The target was a DUF2794 domain-containing protein from Maricaulis.

Target sequence: MQSLSPFAKRKPDPVMWNRRELDAILRVYGRFVAQGEWKDYAIDGLRTEAVFSIFRRASEVPMFTVVKTPADTNRQGQYKVIAMSGQILKRGNDLTQVMKVFEKKKFQVID

Starting nanobody, numbered sequentially along the chain: QVQLVESGGGLVQAGGSLRLSCAASGFTISNADVHWYRQAPGKEREWVAAIYRVLNLTHYADSVKGRFTISRDNAKNTVYLQMNSLKPEDTAVYYCNVDRFLRGGGSEEYWGQGTQVTVSA

Computed backbone of the complex, before any changes:
């Protein structure tokens, strides 16, 4: 809810992750990096959404993306995790809860 | 060309402190995620702490929270692990692990050779 200066032609700021959101995502990411499952990530701020992309190897296609779309807050939730297939694995307004999708057995290292 | 030089290990009594250093050359440490791992004899390597290029966010293993602090000094191109209130169970070889992110995408992983930390009772 900030107005731009009447004398400046500035593009709207992109949707960005805040510190608490990045902390929540990286806490999960760090576990999987330590286990050797995830190797790389990228962060992008776009006009309508913020994206955290997760890569298993030196792949150009993300294995997962975590997306914040603030416009969806009053719909099905502003946060979602998307698989490489495009399938939404989990969505909601509580990022910590959405990130718990990675706590399911299929994402755990099995010795 | 890329080198990581670890230092600061040694022998210390329980309750004491040590500061480990991971000095990087051949790339800018601010563009990297840096982790510390440790490995005690006969045990699997254990993740200890991370500092991410994103906002210098830091995370710690539960076993070291409140006692260890990871930090980055960009001017010296060095990452530190300050270890306070050391316990005998902290005895291990400590390894610096760097994920260097590349402009075209992807990352390069580098490991230091490790530095021994021994905490006597």

All structures and outcomes here reflect a computed view of the interface, and none is a laboratory result.

In trial 1, the nanobody mutations Tyr52His and Val54Ile were evaluated together against the parent (the best design so far), and the predicted effect on binding was unfavorable. In CDR2, Tyr52 had rested against the target's Leu26, and Val54 against its Leu22, Tyr41 and Ile43. The variant could not be placed reliably. A smaller, more polar ring or a longer branched side chain may have fitted this hydrophobic patch poorly, but their effects could not be separated.

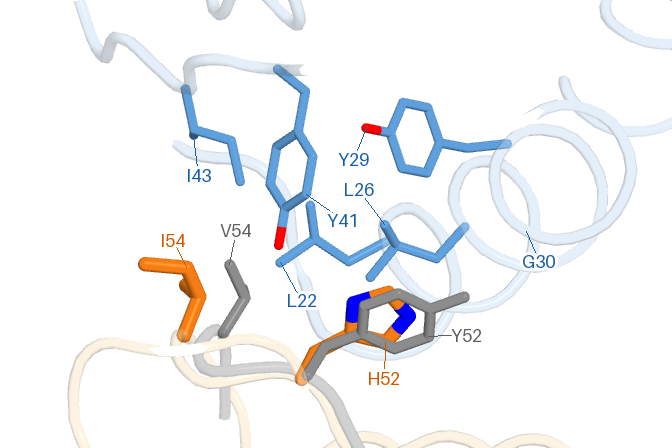
Tyr52His and Val54Ile, laid onto the parent's pose near target Leu22, Leu26, Tyr41 and Ile43, with old side chains gray, new ones orange and target residues blue. Only one of the repeated predictions is pictured each time, with dashes for its possible hydrogen bonds; the text counts only contacts that most of the models share.

For Asp99Glu in trial 2, predicted binding moved downward. Asp99, in CDR3, had only grazed the target's Val33, and the glutamate variant had no dependable pose. Extending the acid probably offered nothing to that nonpolar neighbor.

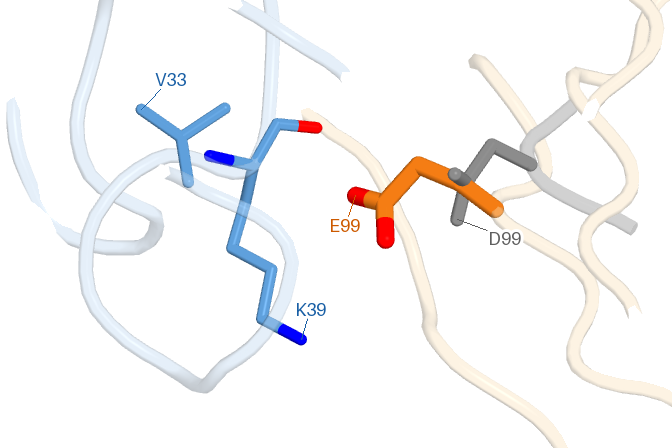
Asp99Glu, with target Val33 and Lys39.

In the Asn56Thr variant of trial 3, predicted recognition of the target was poorer than in the parent. Asn56 in CDR2 had made no lasting contact with the target, yet the pose became uncertain once it was replaced. The contacts did not explain this result.

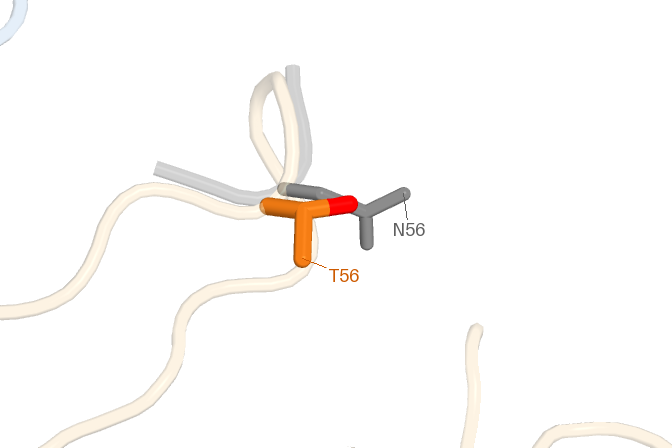
Asn56Thr, with no target residue close enough to be drawn.

Trial 4 tested Asp33Phe with Gly105Arg, and the prediction for binding was unfavorable. Asp33 in CDR1 had lain against the target's Tyr41 and hydrogen-bonded to it, while Gly105 in CDR3 had just brushed the target's Asp40. No trustworthy pose emerged. Phenylalanine could not have kept the side-chain hydrogen bond, although the arginine may also have contributed.

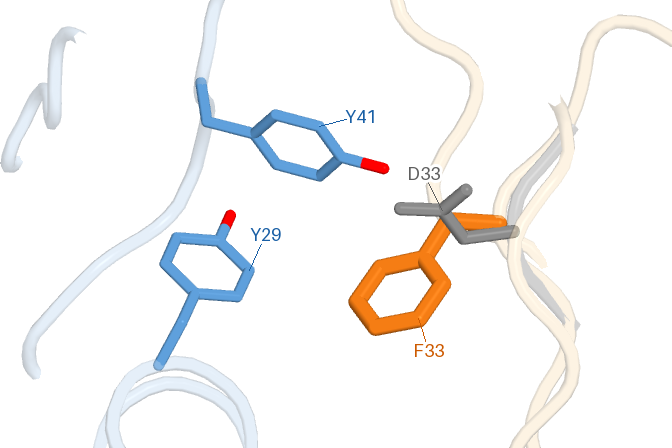
Asp33Phe, laid onto the parent's pose, with target Tyr29 and Tyr41.

With Leu55Ile in trial 5, the predicted direction of binding was downward. Leu55 in CDR2 had leaned on the target's helical Arg19 and hydrogen-bonded to it through its own backbone. The variant's placement was uncertain. Isoleucine is similarly hydrophobic but branches closer to the backbone, so the difficulty was probably one of shape.

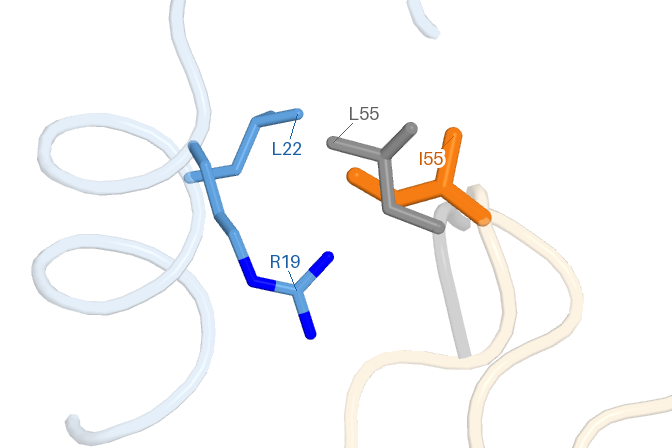
Leu55Ile, with target Arg19 and Leu22.

In trial 6, the variant carrying Leu55Phe and Gly106Arg was predicted to recognize the target better than the parent, and both mutations were carried forward. Phe55 kept the backbone hydrogen bond and the contact with target Arg19, and also reached target Leu22, suggesting that a flat ring covered more of the helix. In CDR3, Arg106 lost the backbone hydrogen bond that glycine had made to target Asp40 and only skimmed that residue.

Elsewhere, the binder's Asp99 gained a salt bridge to target Lys39, and its Ser107 a hydrogen bond to target Asp40. Its Arg53 lost a hydrogen bond to the backbone of target Tyr41, and its Val54 lost contact with target Tyr41 and Ile43. Neither mutation could be credited alone.

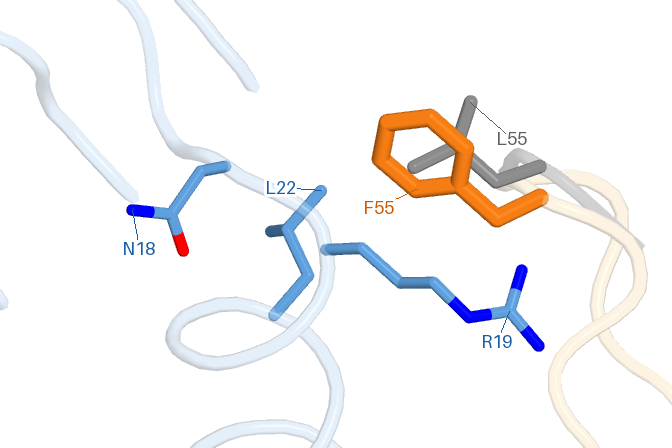
Leu55Phe, with target Asn18, Arg19 and Leu22.

Trial 7 assessed His59Asp, and the predicted effect on binding was strongly unfavorable. His59 in CDR2 had hydrogen-bonded to the target's Asp23 and lain against its Leu26 and Arg27. The variant could not be positioned with confidence. Aspartate removed the ring and would have put a negative charge beside Asp23, which likely outweighed any attraction to Arg27.

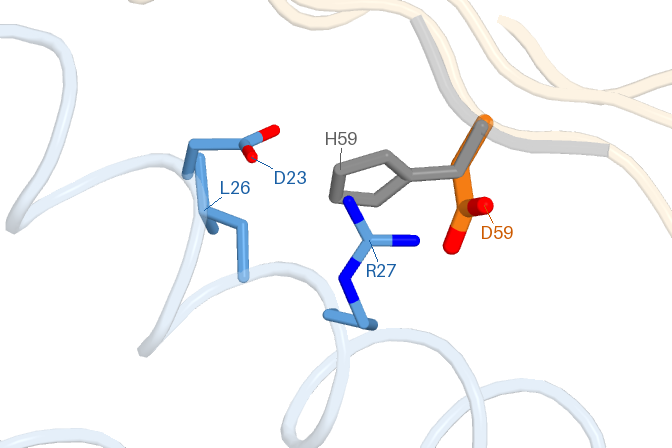
His59Asp, laid onto the parent's pose, with target Asp23, Leu26 and Arg27.

For Asp99Phe in trial 8, predicted binding moved sharply upward, and this variant became the parent. Position 99 gave up its salt bridge to target Lys39 and instead set a ring against target Val33. The binder's Arg106 also gained contact with Ala58 in a target loop. Covering the nonpolar valine was apparently worth more than the ion pair, perhaps because an acid is costly to shield from water.

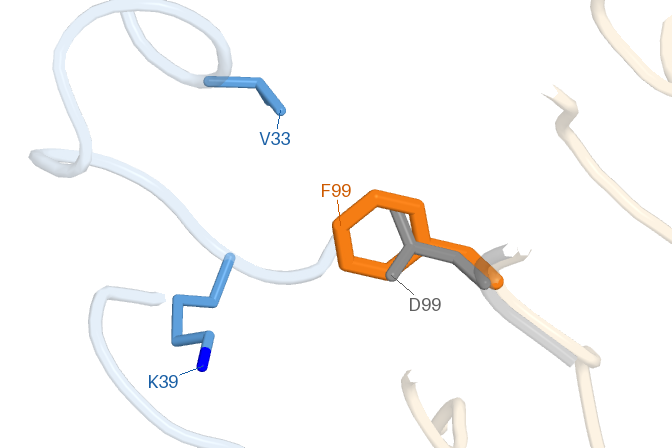
Asp99Phe, with target Val33 and Lys39.

In trial 9, the variant with Phe55Tyr and Phe99Leu had much poorer predicted recognition than the parent. The binder's Tyr55 still touched target Asn18, Arg19 and Leu22, but the backbone hydrogen bond to Arg19 was gone. Leu99 did not keep the contact with target Val33 and only grazed target Asp40, while the binder's Arg106 left target Ala58. The added hydroxyl at 55, the missing ring at 99, or both could have been responsible.

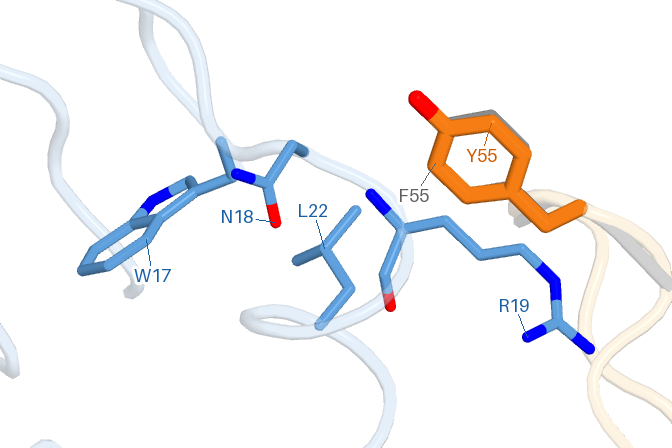
Phe55Tyr, with target Trp17, Asn18, Arg19 and Leu22.

Asp33Tyr was evaluated in trial 10, and the prediction for binding was strongly unfavorable. The binder's Asp33 had still been touching and hydrogen-bonding to target Tyr41, and its replacement left no reliable pose. Together with the earlier phenylalanine variant, this suggested that the site suited a short polar group better than a ring, even one bearing a hydroxyl.

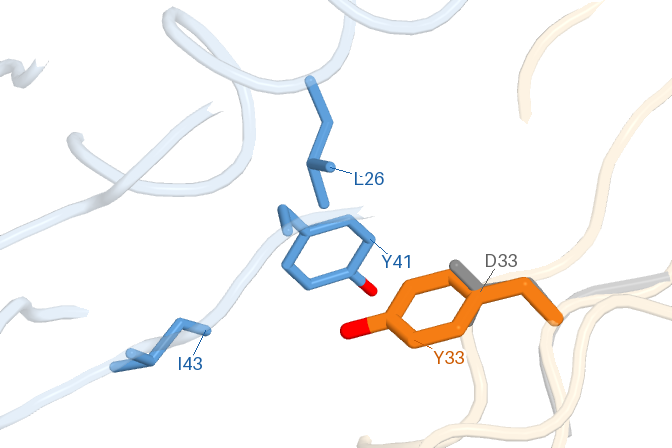
Asp33Tyr, laid onto the parent's pose, with target Leu26, Tyr41 and Ile43.

With Leu57Arg in trial 11, predicted binding went steeply downward. Leu57 in CDR2 had nestled among the target's helical Arg19, Leu22 and Asp23, and the variant's pose was unresolved. Arginine might have paired with Asp23, but a long, charged side chain probably fitted poorly beside Leu22 and the positive Arg19.

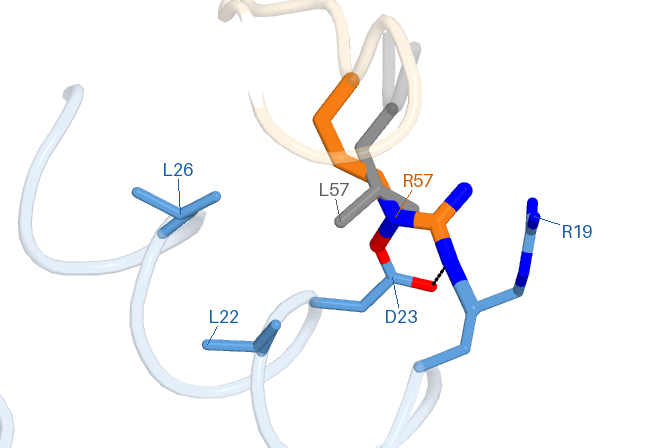
Leu57Arg, with target Arg19, Leu22, Asp23 and Leu26.

In the Arg106Tyr variant of trial 12, predicted recognition was about equal to that of the parent, which was kept. Tyrosine lay against target Ala58 as arginine had, and the binder's His35 gained contact with target Val33. Since a neutral ring served about as well, the positive charge at 106 seemed to contribute little.

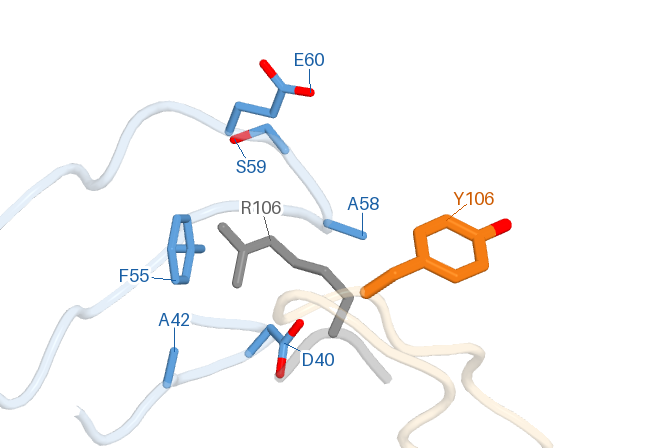
Arg106Tyr, with target Asp40, Ala42, Phe55 and Ala58.

Trial 13 examined His59Trp with Gly105Arg, and the predicted effect on binding was strongly unfavorable. Trp59 covered target Asp23, Leu26 and Arg27 but lacked histidine's hydrogen bond to Asp23. Gly105 had lightly touched target Asp40, Tyr41 and Ala42, whereas Arg105 pressed against Ala42 and the target's own Phe55. The binder also lost the backbone hydrogen bond from Ser107 to target Asp40 and the salt bridge from Glu109 to target Lys39. The added bulk apparently did not repay these polar losses, though the cost could not be assigned to one mutation.

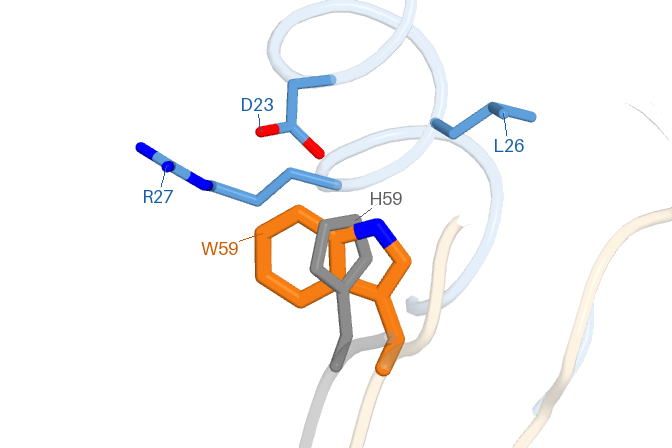
His59Trp, with target Asp23, Leu26 and Arg27.

For Tyr52Val in trial 14, the predicted direction of binding was sharply downward. The binder's Tyr52 had rested on target Leu26, and the valine variant found no convincing placement. Valine was probably too short to fill the same space. As the earlier histidine was also smaller, both results were consistent with a need for a large ring.

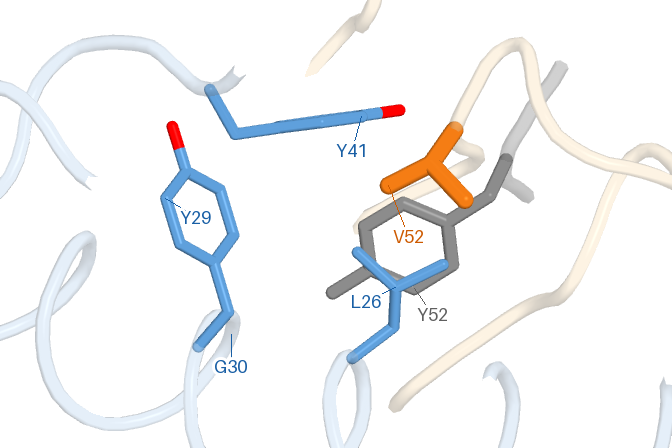
Tyr52Val, with target Leu26, Tyr29, Gly30 and Tyr41.

In trial 15, the Arg106Gly variant was predicted to recognize the target better than the parent and replaced it, restoring the starting residue at this position. Arginine's contact with target Ala58 gave way to light touches on Ala58 and Asp40. The binder's His35 gained contact with target Val33, while its Ser107 lost the backbone hydrogen bond to target Asp40. These changes did not clearly explain the gain, though glycine may have let CDR3 settle with less strain. With Phe99 present, at least, the arginine from trial 6 was unnecessary.

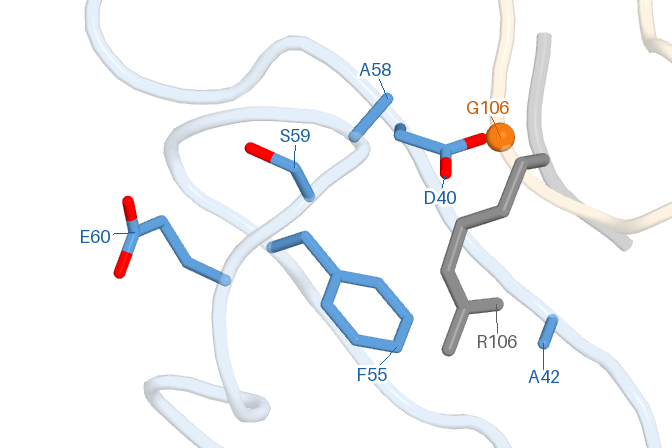
Arg106Gly, with target Asp40, Ala42, Phe55 and Ala58.

Gly106Thr was assessed in trial 16, and the prediction for binding was unfavorable. Threonine made fuller contact with target Ala58 than glycine had, and the binder's Phe101 gained contact with target Asp40, so the contacts alone did not account for the decline. Arginine, tyrosine and threonine had now all reached Ala58 without an advantage over glycine in this background, suggesting that loop flexibility mattered more.

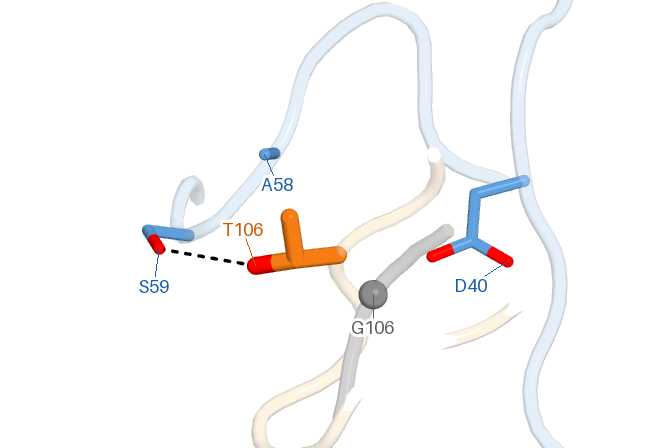
Gly106Thr, with target Asp40, Ala58 and Ser59.

With Ser107Lys in trial 17, predicted binding moved far downward. Ser107 in CDR3 had hydrogen-bonded to the backbone of Lys39 on the target's strand. Lysine lost that bond and lay against target Asp40 without forming a salt bridge. The binder's Tyr52 gained contact with target Tyr29, but its Phe101 came away from target Tyr41. A short hydroxyl side chain seemed better suited to holding the loop against the strand.

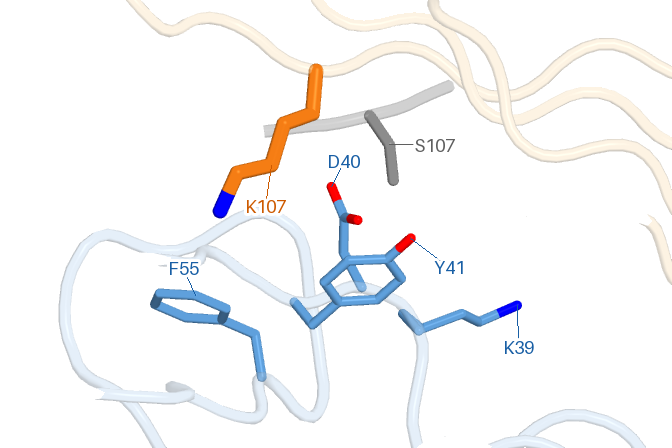
Ser107Lys, with target Lys39, Asp40, Tyr41 and Phe55.

In the Leu57Tyr variant of trial 18, predicted recognition was much poorer than in the parent. The binder's Leu57 had fitted among target Arg19, Leu22 and Asp23, and with tyrosine no dependable pose remained. Arginine had fared similarly, so this site probably had little tolerance for side chains larger and more polar than leucine.

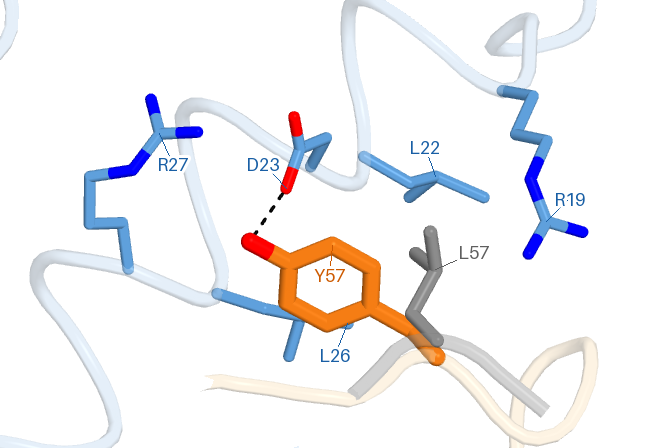
Leu57Tyr, with target Arg19, Leu22, Asp23 and Leu26.

The best design overall came from trial 15 and differed from the start only by Leu55Phe and Asp99Phe. It was predicted to bind far better than the starting nanobody, and its interface was modelled with confidence.

Final sequence: QVQLVESGGGLVQAGGSLRLSCAASGFTISNADVHWYRQAPGKEREWVAAIYRVFNLTHYADSVKGRFTISRDNAKNTVYLQMNSLKPEDTAVYYCNVFRFLRGGGSEEYWGQGTQVTVSA

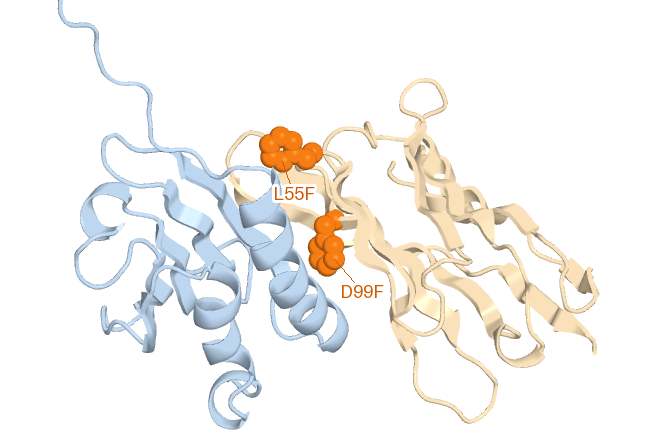
The final complex, with the target pale blue, the binder pale orange and the side chains that differ from the start as orange spheres.

Along the target's helical surface, the predictions favored closely fitted, mostly hydrophobic CDR2 side chains: Phe55 against Arg19 and Leu22, Leu57 among Arg19, Leu22 and Asp23, and Tyr52 on Leu26. The binder's Val54 linked target Leu22 to Tyr41 and Ile43, and its His59 supplied a modest ring that could hydrogen-bond to target Asp23. The largest predicted gain from a single mutation came from an aromatic residue at binder position 99, which in the final design touched target Val33 and Lys39. Nearby, the binder's His35 also met Val33, and its framework Tyr37 and Trp47 covered target Ala34, though none of these three was varied.

Along the target's strand, the predictions favored keeping short polar side chains, with the binder's Asp33 hydrogen-bonded to Tyr41 and its Ser107 to the backbone of Lys39, alongside a flexible glycine at 106. The binder's Arg53 and Phe101 flanked target Tyr41 and its Glu109 paired with target Lys39, all without being tested directly. Its framework Lys65 remained near the like charge of target Arg27, a possible weakness that was also untested.

The predictions argued against rings at binder position 33, a small residue at 52, isoleucine at 55, threonine at 56 or 106, large polar residues at 57, acids at 59 or 99, and lysine at 107. Arginine at 105 appeared only in paired mutations, both times with poorer predicted binding. Overall, they favored extra aromatic coverage at 55 and 99, with the small polar residues facing the strand left in place.